Redesigning an antibody Fv against a DUF7718 domain-containing protein

The target is a DUF7718 domain-containing protein from Chloroflexota.

Target sequence: MTEREFLIYLDPETRLCRYRHYHVSDGKEITEFRIQLEVLVKGEWYAVVRYDTAHGTPHRDILHPNGEQTKDWFEGYSVADVLTIGQSDIMENWPSYRDRFIKEMKK

Starting Fv, with each chain numbered sequentially: VH: EVQLQESGAELVRPGTSVKMSCKAAGYTFTDYDIGWVKQRPGHGLEWIGDIDPSNGETNYNEKFKGKATLTADTSSSTAYMQLSSLTSEDSALYYCARRQWKTGPIMDYWGQGTLVTVSA VL: DIVMTQSPASLSASVGETVTITCRASENGPFYLTWYQQKQGKSPQLLVYNRNNRAEGVPSRFSGSGSGTQFSLKINSLQPEDFGSYYCQHIDLFSATFGTGTKLEIK

Folding the sequences together gives this model.
Amino acid sequence: MTEREFLIYLDPETRLCRYRHYHVSDGKEITEFRIQLEVLVKGEWYAVVRYDTAHGTPHRDILHPNGEQTKDWFEGYSVADVLTIGQSDIMENWPSYRDRFIKEMKK
Amino acid sequence: EVQLQESGAELVRPGTSVKMSCKAAGYTFTDYDIGWVKQRPGHGLEWIGDIDPSNGETNYNEKFKGKATLTADTSSSTAYMQLSSLTSEDSALYYCARRQWKTGPIMDYWGQGTLVTVSA
Amino acid sequence: DIVMTQSPASLSASVGETVTITCRASENGPFYLTWYQQKQGKSPQLLVYNRNNRAEGVPSRFSGSGSGTQFSLKINSLQPEDFGSYYCQHIDLFSATFGTGTKLEIK
Repeated sequence: MTEREFLIYLDPETRLCRYRHYHVSDGKEITEFRIQLEVLVKGEWYAVVRYDTAHGTPHRDILHPNGEQTKDWFEGYSVADVLTIGQSDIMENWPSYRDRFIKEMKK
Repeated sequence: EVQLQESGAELVRPGTSVKMSCKAAGYTFTDYDIGWVKQRPGHGLEWIGDIDPSNGETNYNEKFKGKATLTADTSSSTAYMQLSSLTSEDSALYYCARRQWKTGPIMDYWGQGTLVTVSA
Repeated sequence: DIVMTQSPASLSASVGETVTITCRASENGPFYLTWYQQKQGKSPQLLVYNRNNRAEGVPSRFSGSGSGTQFSLKINSLQPEDFGSYYCQHIDLFSATFGTGTKLEIK
């Protein structure tokens, strides 16, 4: 069993948005993961969207500044497939996720 | 300073095997993977496989399964690659590289290469 | 398996010119796309990782971009030390695939 954890800045020039990655593998396949988009707002990091394997079934959490979450379940998908889907979603759509989160924040 | 020192050039006959080494210095050997890469003129770079020195786990390119065997010796901070059943197609420069995970699974430091020449 | 195709295979340019090298993936979206520079007779060196992050010590004239199946390395205002070969690499958690390579020569 191998665990890996790392951070990647999505906007390396400004460093306000980052991808946080965690996974467990058995040497052949990924057995657990947790990936998320984090956004720095007024000195604090917030998780904005997360894909993980908690609760046994891979799912996506849409996170809001008020603490509410929306879950989308990936029934019938493999762990590896959902990891790939989540990575692609975050890589392609992080500016939209950031802008939604910032718009939702109250001053 | 991170350094990967590979063993010297090898001149070998077809049908035999060869074992080359990659000695790591300047970092904690068991904290990073070691990857191996083949380079022939006109063929670019080919990934052979990786080894995690902390537990001995390996991942191989399917093309090199049965050809390459990766091992590591934590007491000497040295990774090894053995190539078996050598043919002229195995004549190449072989690099080891450190695969780091702090910013993703990338190869950040490379050895100088081991030249293998398989001569009939 | 994913195939990574680079273009052009070779390129002649003058010092001071701006050049762009491309890398195409046979399947959607390598997340950890990496670029290496190899000068004649030397080992490859990390240049750009995770698509658009410059490695430590790499000049700002190098920039990576792209998403989906299309990725680019741009070199602004070429310097004499920039001539050599460039390789992209798709990396996933268990494997890696190098691109076909681009040789950049002085005109």

All structures and effects described here come from computation, and none has been measured at the bench.

Round 1. The replacement is heavy aspartate 33 to leucine, in CDR-H1, where the aspartate forms a salt bridge with target Arg4. Predicted binding is much weaker, so the starting design remains the parent sequence. The variant cannot be placed on the target with confidence. Leucine has no charge to offer the arginine, and losing that pairing is the likely cause.

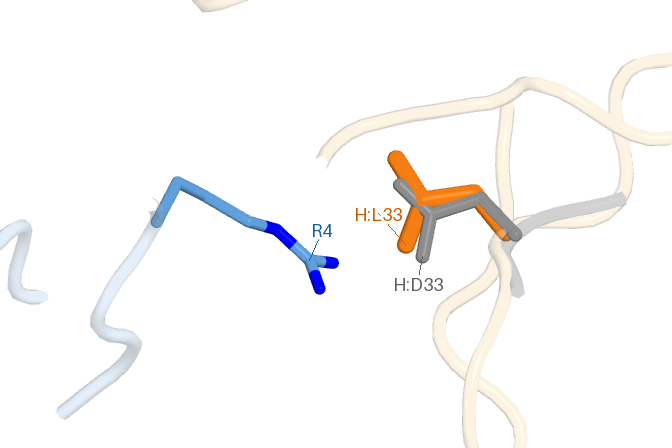
Heavy Asp33 to leucine near target Arg4, overlaid on the parent's pose, with the old side chain gray, the new one orange and target residues blue. In every panel, a dashed line is a polar contact in that particular model; the text goes by what most predictions agree on, which may be fewer bonds.

Round 2. Light arginine 51 to phenylalanine changes a CDR-L2 residue that rests against Met91 in a target helix. This gives far weaker predicted binding and is dropped. No reliable pose emerges. Phenylalanine often pairs well with methionine, but a rigid ring may be unable to follow the path of arginine's long, flexible chain.

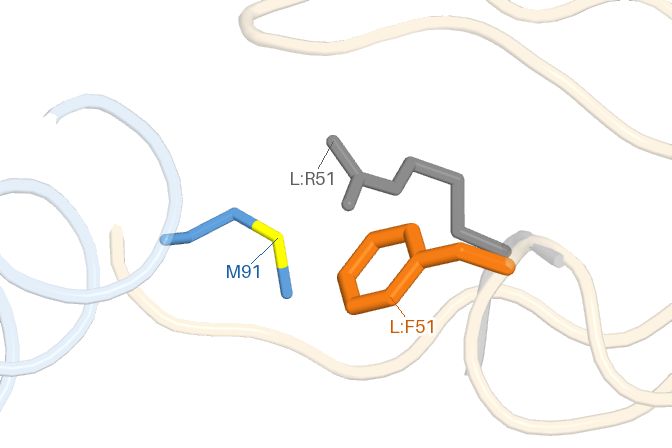
Light Arg51 to phenylalanine beside target Met91, overlaid on the parent's pose.

Round 3. In CDR-L3, light phenylalanine 94 to leucine alters a side chain lying across target Ser25, Lys28, Glu29 and Ile30. Predicted binding is weaker, and the phenylalanine stays. The modelled placement is too uncertain to read contacts from. Presumably the broad ring covers this strand end and loop better than a smaller, branched side chain can.

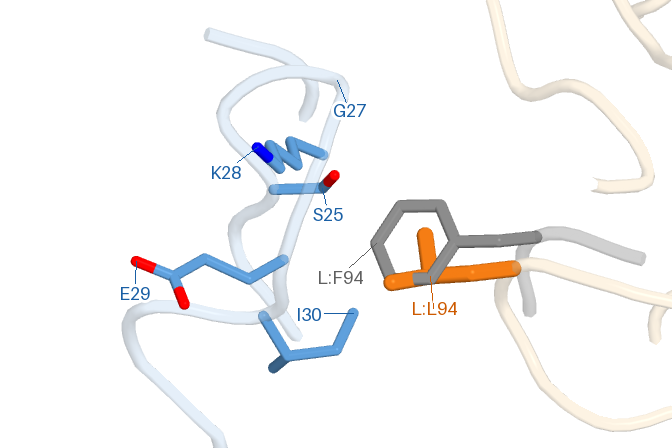
Light Phe94 to leucine, with target Ser25, Gly27, Lys28, Glu29 and Ile30.

Round 4. Heavy threonine 103 to valine concerns a CDR-H3 residue that only grazes target Phe6, Leu7 and Ile8. Predicted binding is about the same, and the parent sequence is retained. Valine brushes the same residues just as lightly. The side chains are similar in shape, and with so little contact, trading a hydroxyl for a methyl seems to matter little.

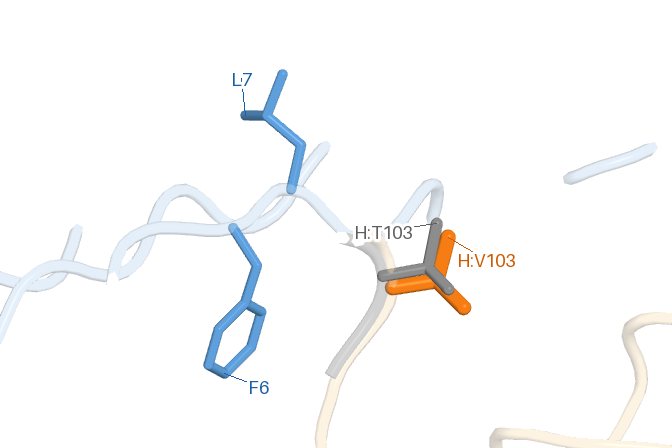
Heavy Thr103 to valine, with target Phe6 and Leu7.

Round 5. Next comes light tyrosine 32 to phenylalanine, in CDR-L1. The tyrosine packs against target Phe6 and Ile8 and hydrogen bonds to target His21 and Gln87. Predicted binding is stronger, and this variant becomes the parent sequence. Phenylalanine keeps the packing while giving up the hydrogen bonds. The ring is apparently what counts on this hydrophobic strand surface, and the hydroxyl's bonds may not repay the cost of removing it from water.

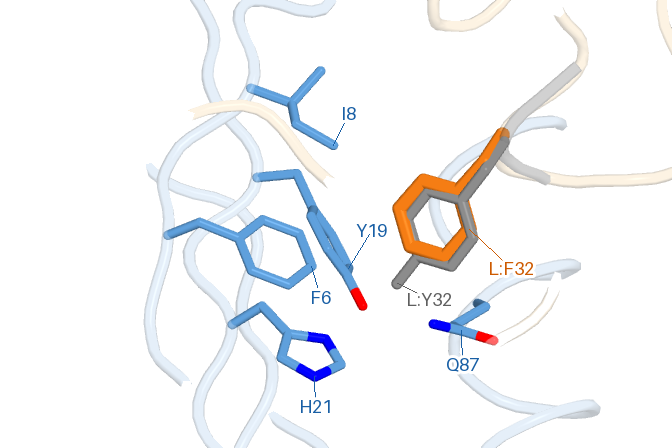
Light Tyr32 to phenylalanine among target Phe6, Ile8, Tyr19, His21 and Gln87.

Round 6. Light arginine 51 to glycine removes the side chain that leans on target Met91. The result is weaker predicted binding, so arginine is kept. Glycine makes no lasting contact, and the loss spreads: light Phe31 comes off target Tyr19, and light Asn52 off target Pro12. This suggests that the arginine also helps seat the surrounding loops, although glycine's extra backbone freedom could contribute.

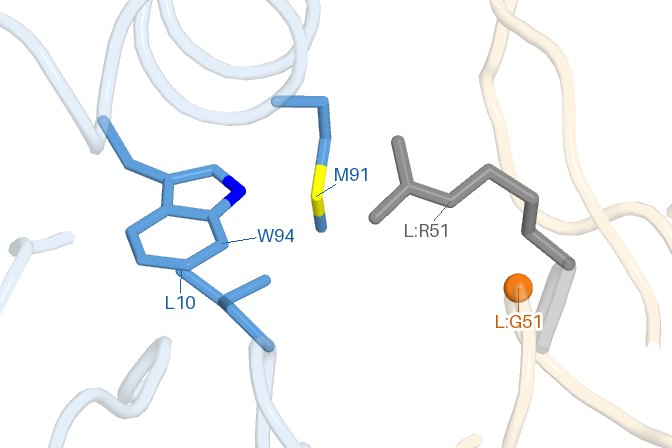
Light Arg51 to glycine, with target Leu10, Met91 and Trp94.

Round 7. Heavy lysine 102 to tryptophan falls in CDR-H3, where the lysine of the current parent sequence skims target Phe6 and Leu7. Predicted binding becomes much weaker, and the replacement is discarded. Trp102 makes a backbone-to-backbone hydrogen bond with target Leu7, as the lysine does in the starting design, but gains no real packing. The contacts do not explain the drop; perhaps the loop tolerates a bulky ring poorly.

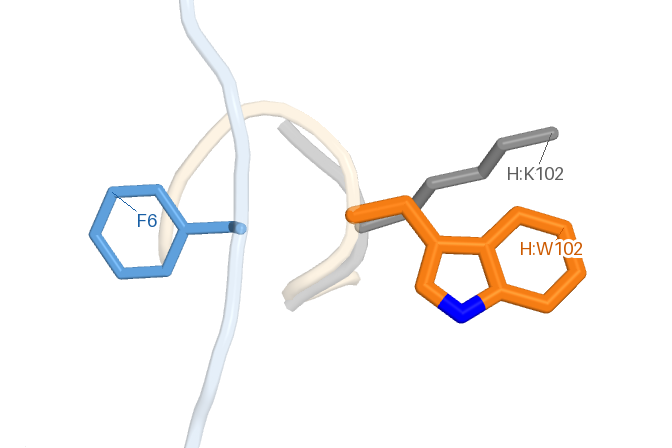
Heavy Lys102 to tryptophan near target Phe6.

Round 8. With light arginine 51 to alanine, the residue lying on target Met91 is shortened to a methyl group. Binding is predicted to be weaker, and the parent sequence stands. Alanine has no consistent target contact. Light Pro30 picks up target Thr84, but light Phe31 loses target Tyr19, Gln87 and Met91. Since alanine also falls short, glycine's flexibility is unlikely to be the whole story. Together with the phenylalanine result, this points to a need for reach and a pliable shape, with a possible role for the charge.

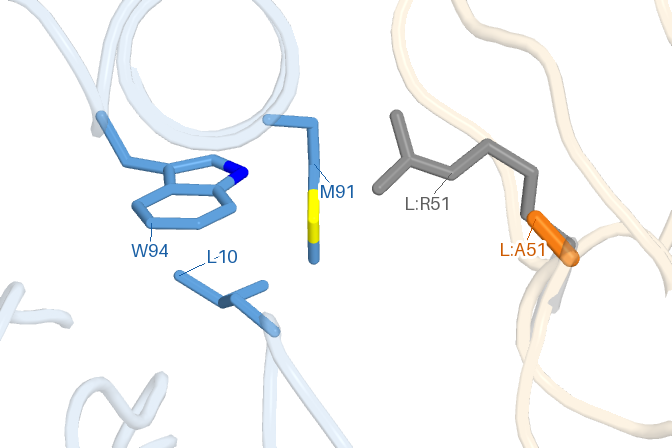
Light Arg51 to alanine, with target Leu10, Met91 and Trp94.

Round 9. Light asparagine 53 to glutamine lengthens a CDR-L2 side chain that sits against target Pro12. Predicted binding is far weaker, so asparagine remains. Glutamine still touches the proline and hydrogen bonds to the backbone of target Tyr9, a bond asparagine also makes in the starting design. Nothing in these contacts accounts for the loss, though the extra methylene could strain a close fit.

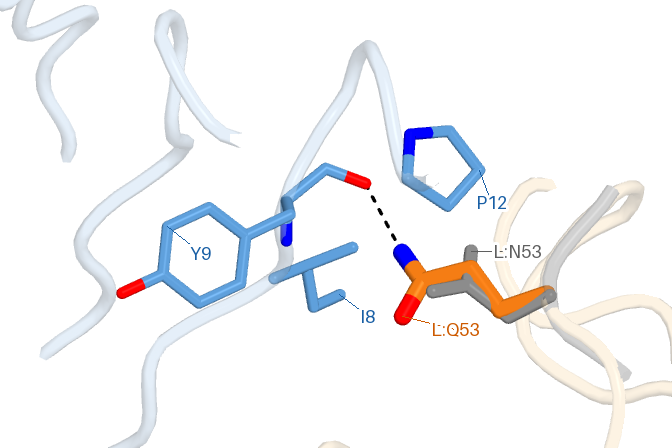
Light Asn53 to glutamine, with target Ile8, Tyr9 and Pro12.

Round 10. The replacement here is heavy lysine 102 to phenylalanine, at the position in faint contact with target Phe6 and Leu7. It leads to weaker predicted binding and is not carried forward. The ring touches those residues no more firmly than lysine does. As with tryptophan, aromatic bulk earns no packing, so a flexible, charged residue may simply suit this lightly engaged spot better.

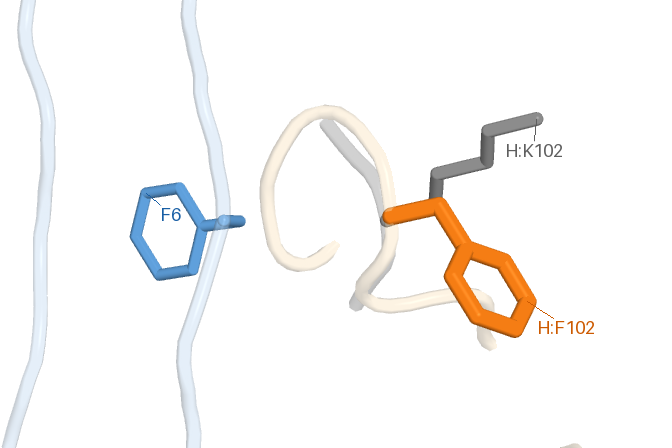
Heavy Lys102 to phenylalanine near target Phe6.

Round 11. Heavy glycine 104 to tyrosine adds a large side chain in CDR-H3, where glycine just brushes target Phe6. Much weaker predicted binding follows, and glycine is retained. The model finds no convincing arrangement for the complex. There may be too little room for a ring, or the loop may need a backbone shape that glycine adopts most easily.

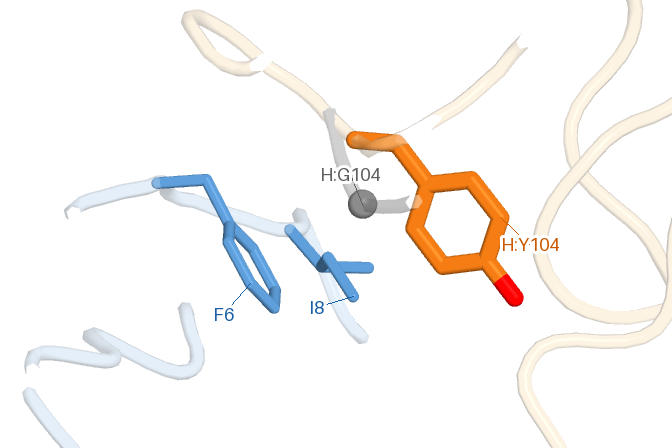
Heavy Gly104 to tyrosine, with target Phe6 and Ile8.

Round 12. Light asparagine 53 to lysine puts a long, charged chain in place of the amide next to target Pro12. Predicted binding is again far weaker than for the parent sequence, which is unchanged. The variant's pose is unreliable. Glutamine and lysine differ in charge but are both longer than asparagine, making length the simplest shared explanation.

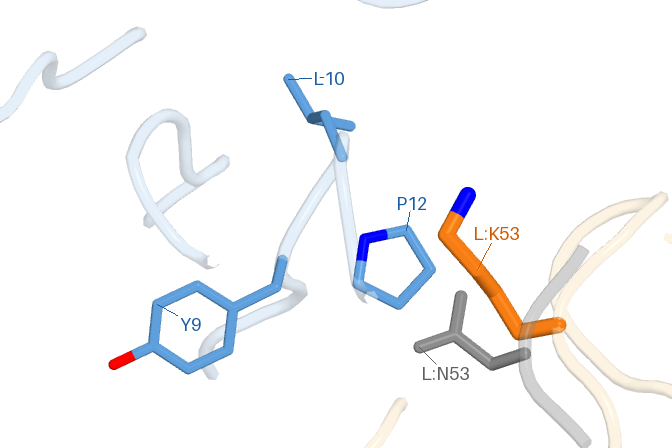
Light Asn53 to lysine, with target Tyr9, Leu10 and Pro12.

Round 13. Heavy glycine 104 to alanine adds a methyl group at the residue that grazes target Phe6. Predicted binding comes out weaker, and alanine is set aside. It does pack against target Ile8, while heavy Pro105 gains target Phe6, light Pro30 gains target Thr84 and light Phe32 gains target Tyr19. However, light Phe31 loses target Tyr19, Gln87 and Met91. Even a methyl appears to shift the fit, which agrees with the larger penalty for tyrosine and shows that new contacts can come at the expense of existing ones.

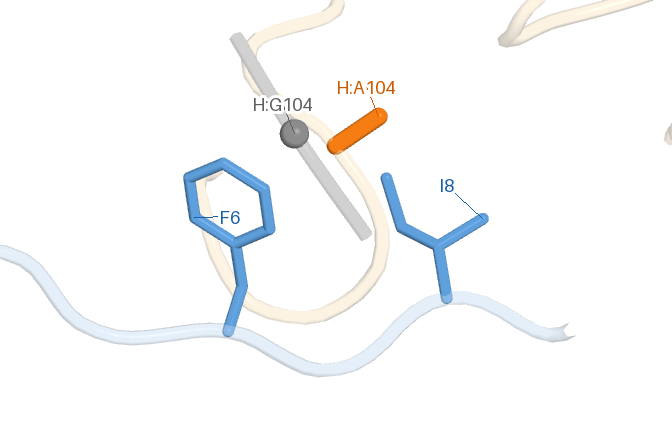
Heavy Gly104 to alanine, with target Phe6 and Ile8.

Round 14. Heavy methionine 107 to isoleucine involves a CDR-H3 residue with no regular target contact. Predicted binding is stronger, and Ile107 joins light Phe32 in the parent sequence. Isoleucine does not engage the target either, so the contacts offer no explanation. A stiffer, branched side chain might steady the base of the loop.

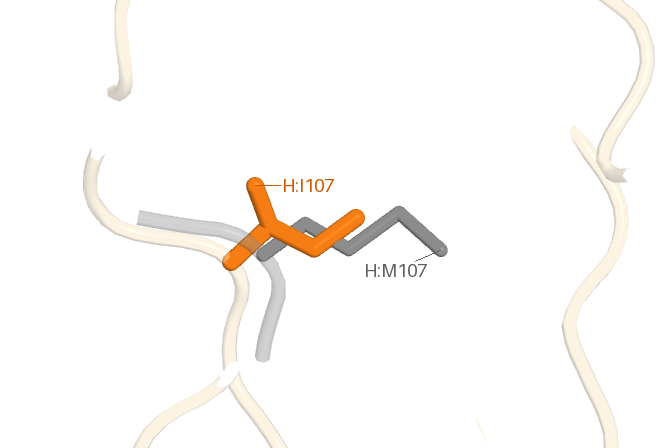
Heavy Met107 to isoleucine, with no target residue close enough to draw.

Round 15. Light isoleucine 91 to tyrosine lies in CDR-L3, where the isoleucine has no persistent contact with the target. The variant shows stronger predicted binding and becomes the parent sequence. Tyrosine also stays off the target, but heavy Pro105 now packs against target Phe6. The larger ring may support CDR-H3 from within the antibody. Heavy Ala104 produces the same proline contact with a poorer result, so the benefit probably depends on gaining it without giving up others.

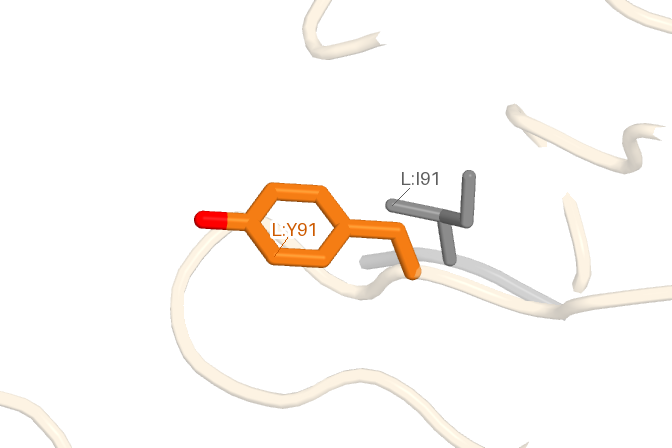
Light Ile91 to tyrosine, with no target residue near enough to be shown.

Round 16. Heavy proline 105 to phenylalanine changes the CDR-H3 residue now resting on target Phe6. Predicted binding is much weaker, so proline stays. No trustworthy pose is obtained. Proline restricts the backbone and offers a compact hydrophobic surface, and phenylalanine could both loosen the loop and crowd the site.

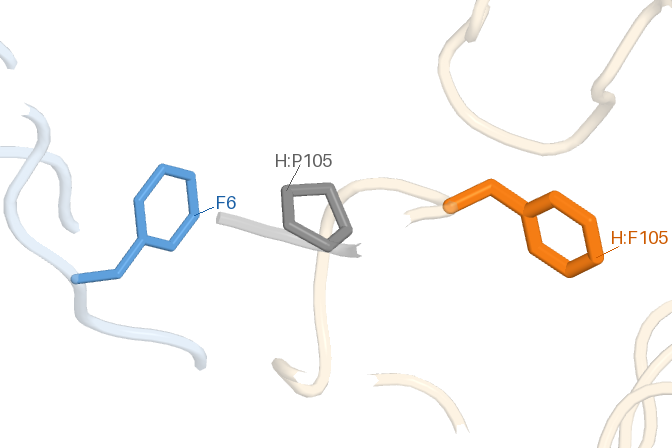
Heavy Pro105 to phenylalanine beside target Phe6, overlaid on the parent's pose.

Round 17. Light asparagine 50 to tyrosine enlarges a CDR-L2 residue in contact with target Ile8. There is little change in predicted binding, and the parent sequence keeps its asparagine. Tyrosine also packs against target Ile8, and light Arg51 gains a hydrogen bond to the backbone of target Met91. Meanwhile, light Asn52 loses its hydrogen bond to the backbone of target Leu10 and its packing on target Pro12. These shifts seem roughly to cancel.

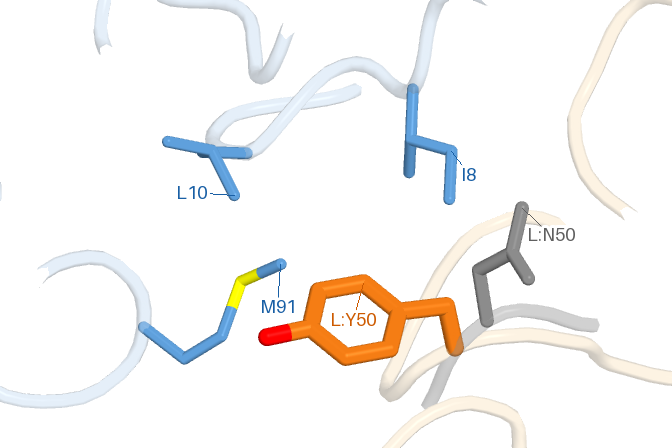
Light Asn50 to tyrosine, with target Ile8, Leu10 and Met91.

The best design carries light Phe32, heavy Ile107 and light Tyr91. Its predicted binding is much stronger than that of the starting Fv, and its interface is modelled with confidence.

Final sequence: VH: EVQLQESGAELVRPGTSVKMSCKAAGYTFTDYDIGWVKQRPGHGLEWIGDIDPSNGETNYNEKFKGKATLTADTSSSTAYMQLSSLTSEDSALYYCARRQWKTGPIIDYWGQGTLVTVSA VL: DIVMTQSPASLSASVGETVTITCRASENGPFFLTWYQQKQGKSPQLLVYNRNNRAEGVPSRFSGSGSGTQFSLKINSLQPEDFGSYYCQHYDLFSATFGTGTKLEIK

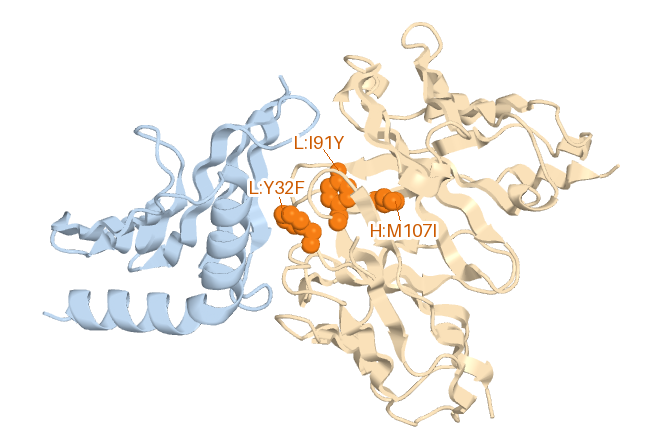
The whole final complex, with the target pale blue, the binder pale orange and the side chains that differ from the start as orange spheres.

For this target, the predictions favor ring-shaped, largely hydrophobic side chains over the strand surface. Light Phe32, preferred without a hydroxyl, covers target Phe6 and Ile8, while heavy Pro105 meets target Phe6 and heavy Trp101 spans target Arg4, Phe6 and His23. Light Phe31 links target Tyr19 to Gln87 and Met91 on the helix. Around target Ile30, light Leu93 and Phe94 supply the packing, with the latter favoring its ring over leucine. Heavy Trp101, light Phe31 and light Leu93 are never varied, so their roles rest on modelled contacts alone.

Among the polar contacts, the predictions favor an acid at heavy 33 facing target Arg4. Heavy Asp52 pairs with the same arginine, heavy Glu57 with target Thr2 and light Arg54 with target Glu13, though these too are untested. Light 51 does best with a long, flexible arginine against target Met91, and light 53 with a short asparagine beside target Pro12 and the backbone of target Tyr9.

The predictions argue against aromatics at heavy 102 and 105, a side chain at heavy 104, longer residues at light 53, and small residues or phenylalanine at light 51. Heavy 103 and light 50 show some tolerance. Positions away from the target also deserve attention, since isoleucine at heavy 107 and tyrosine at light 91 each strengthen predicted binding, possibly by supporting the loops that make the contacts.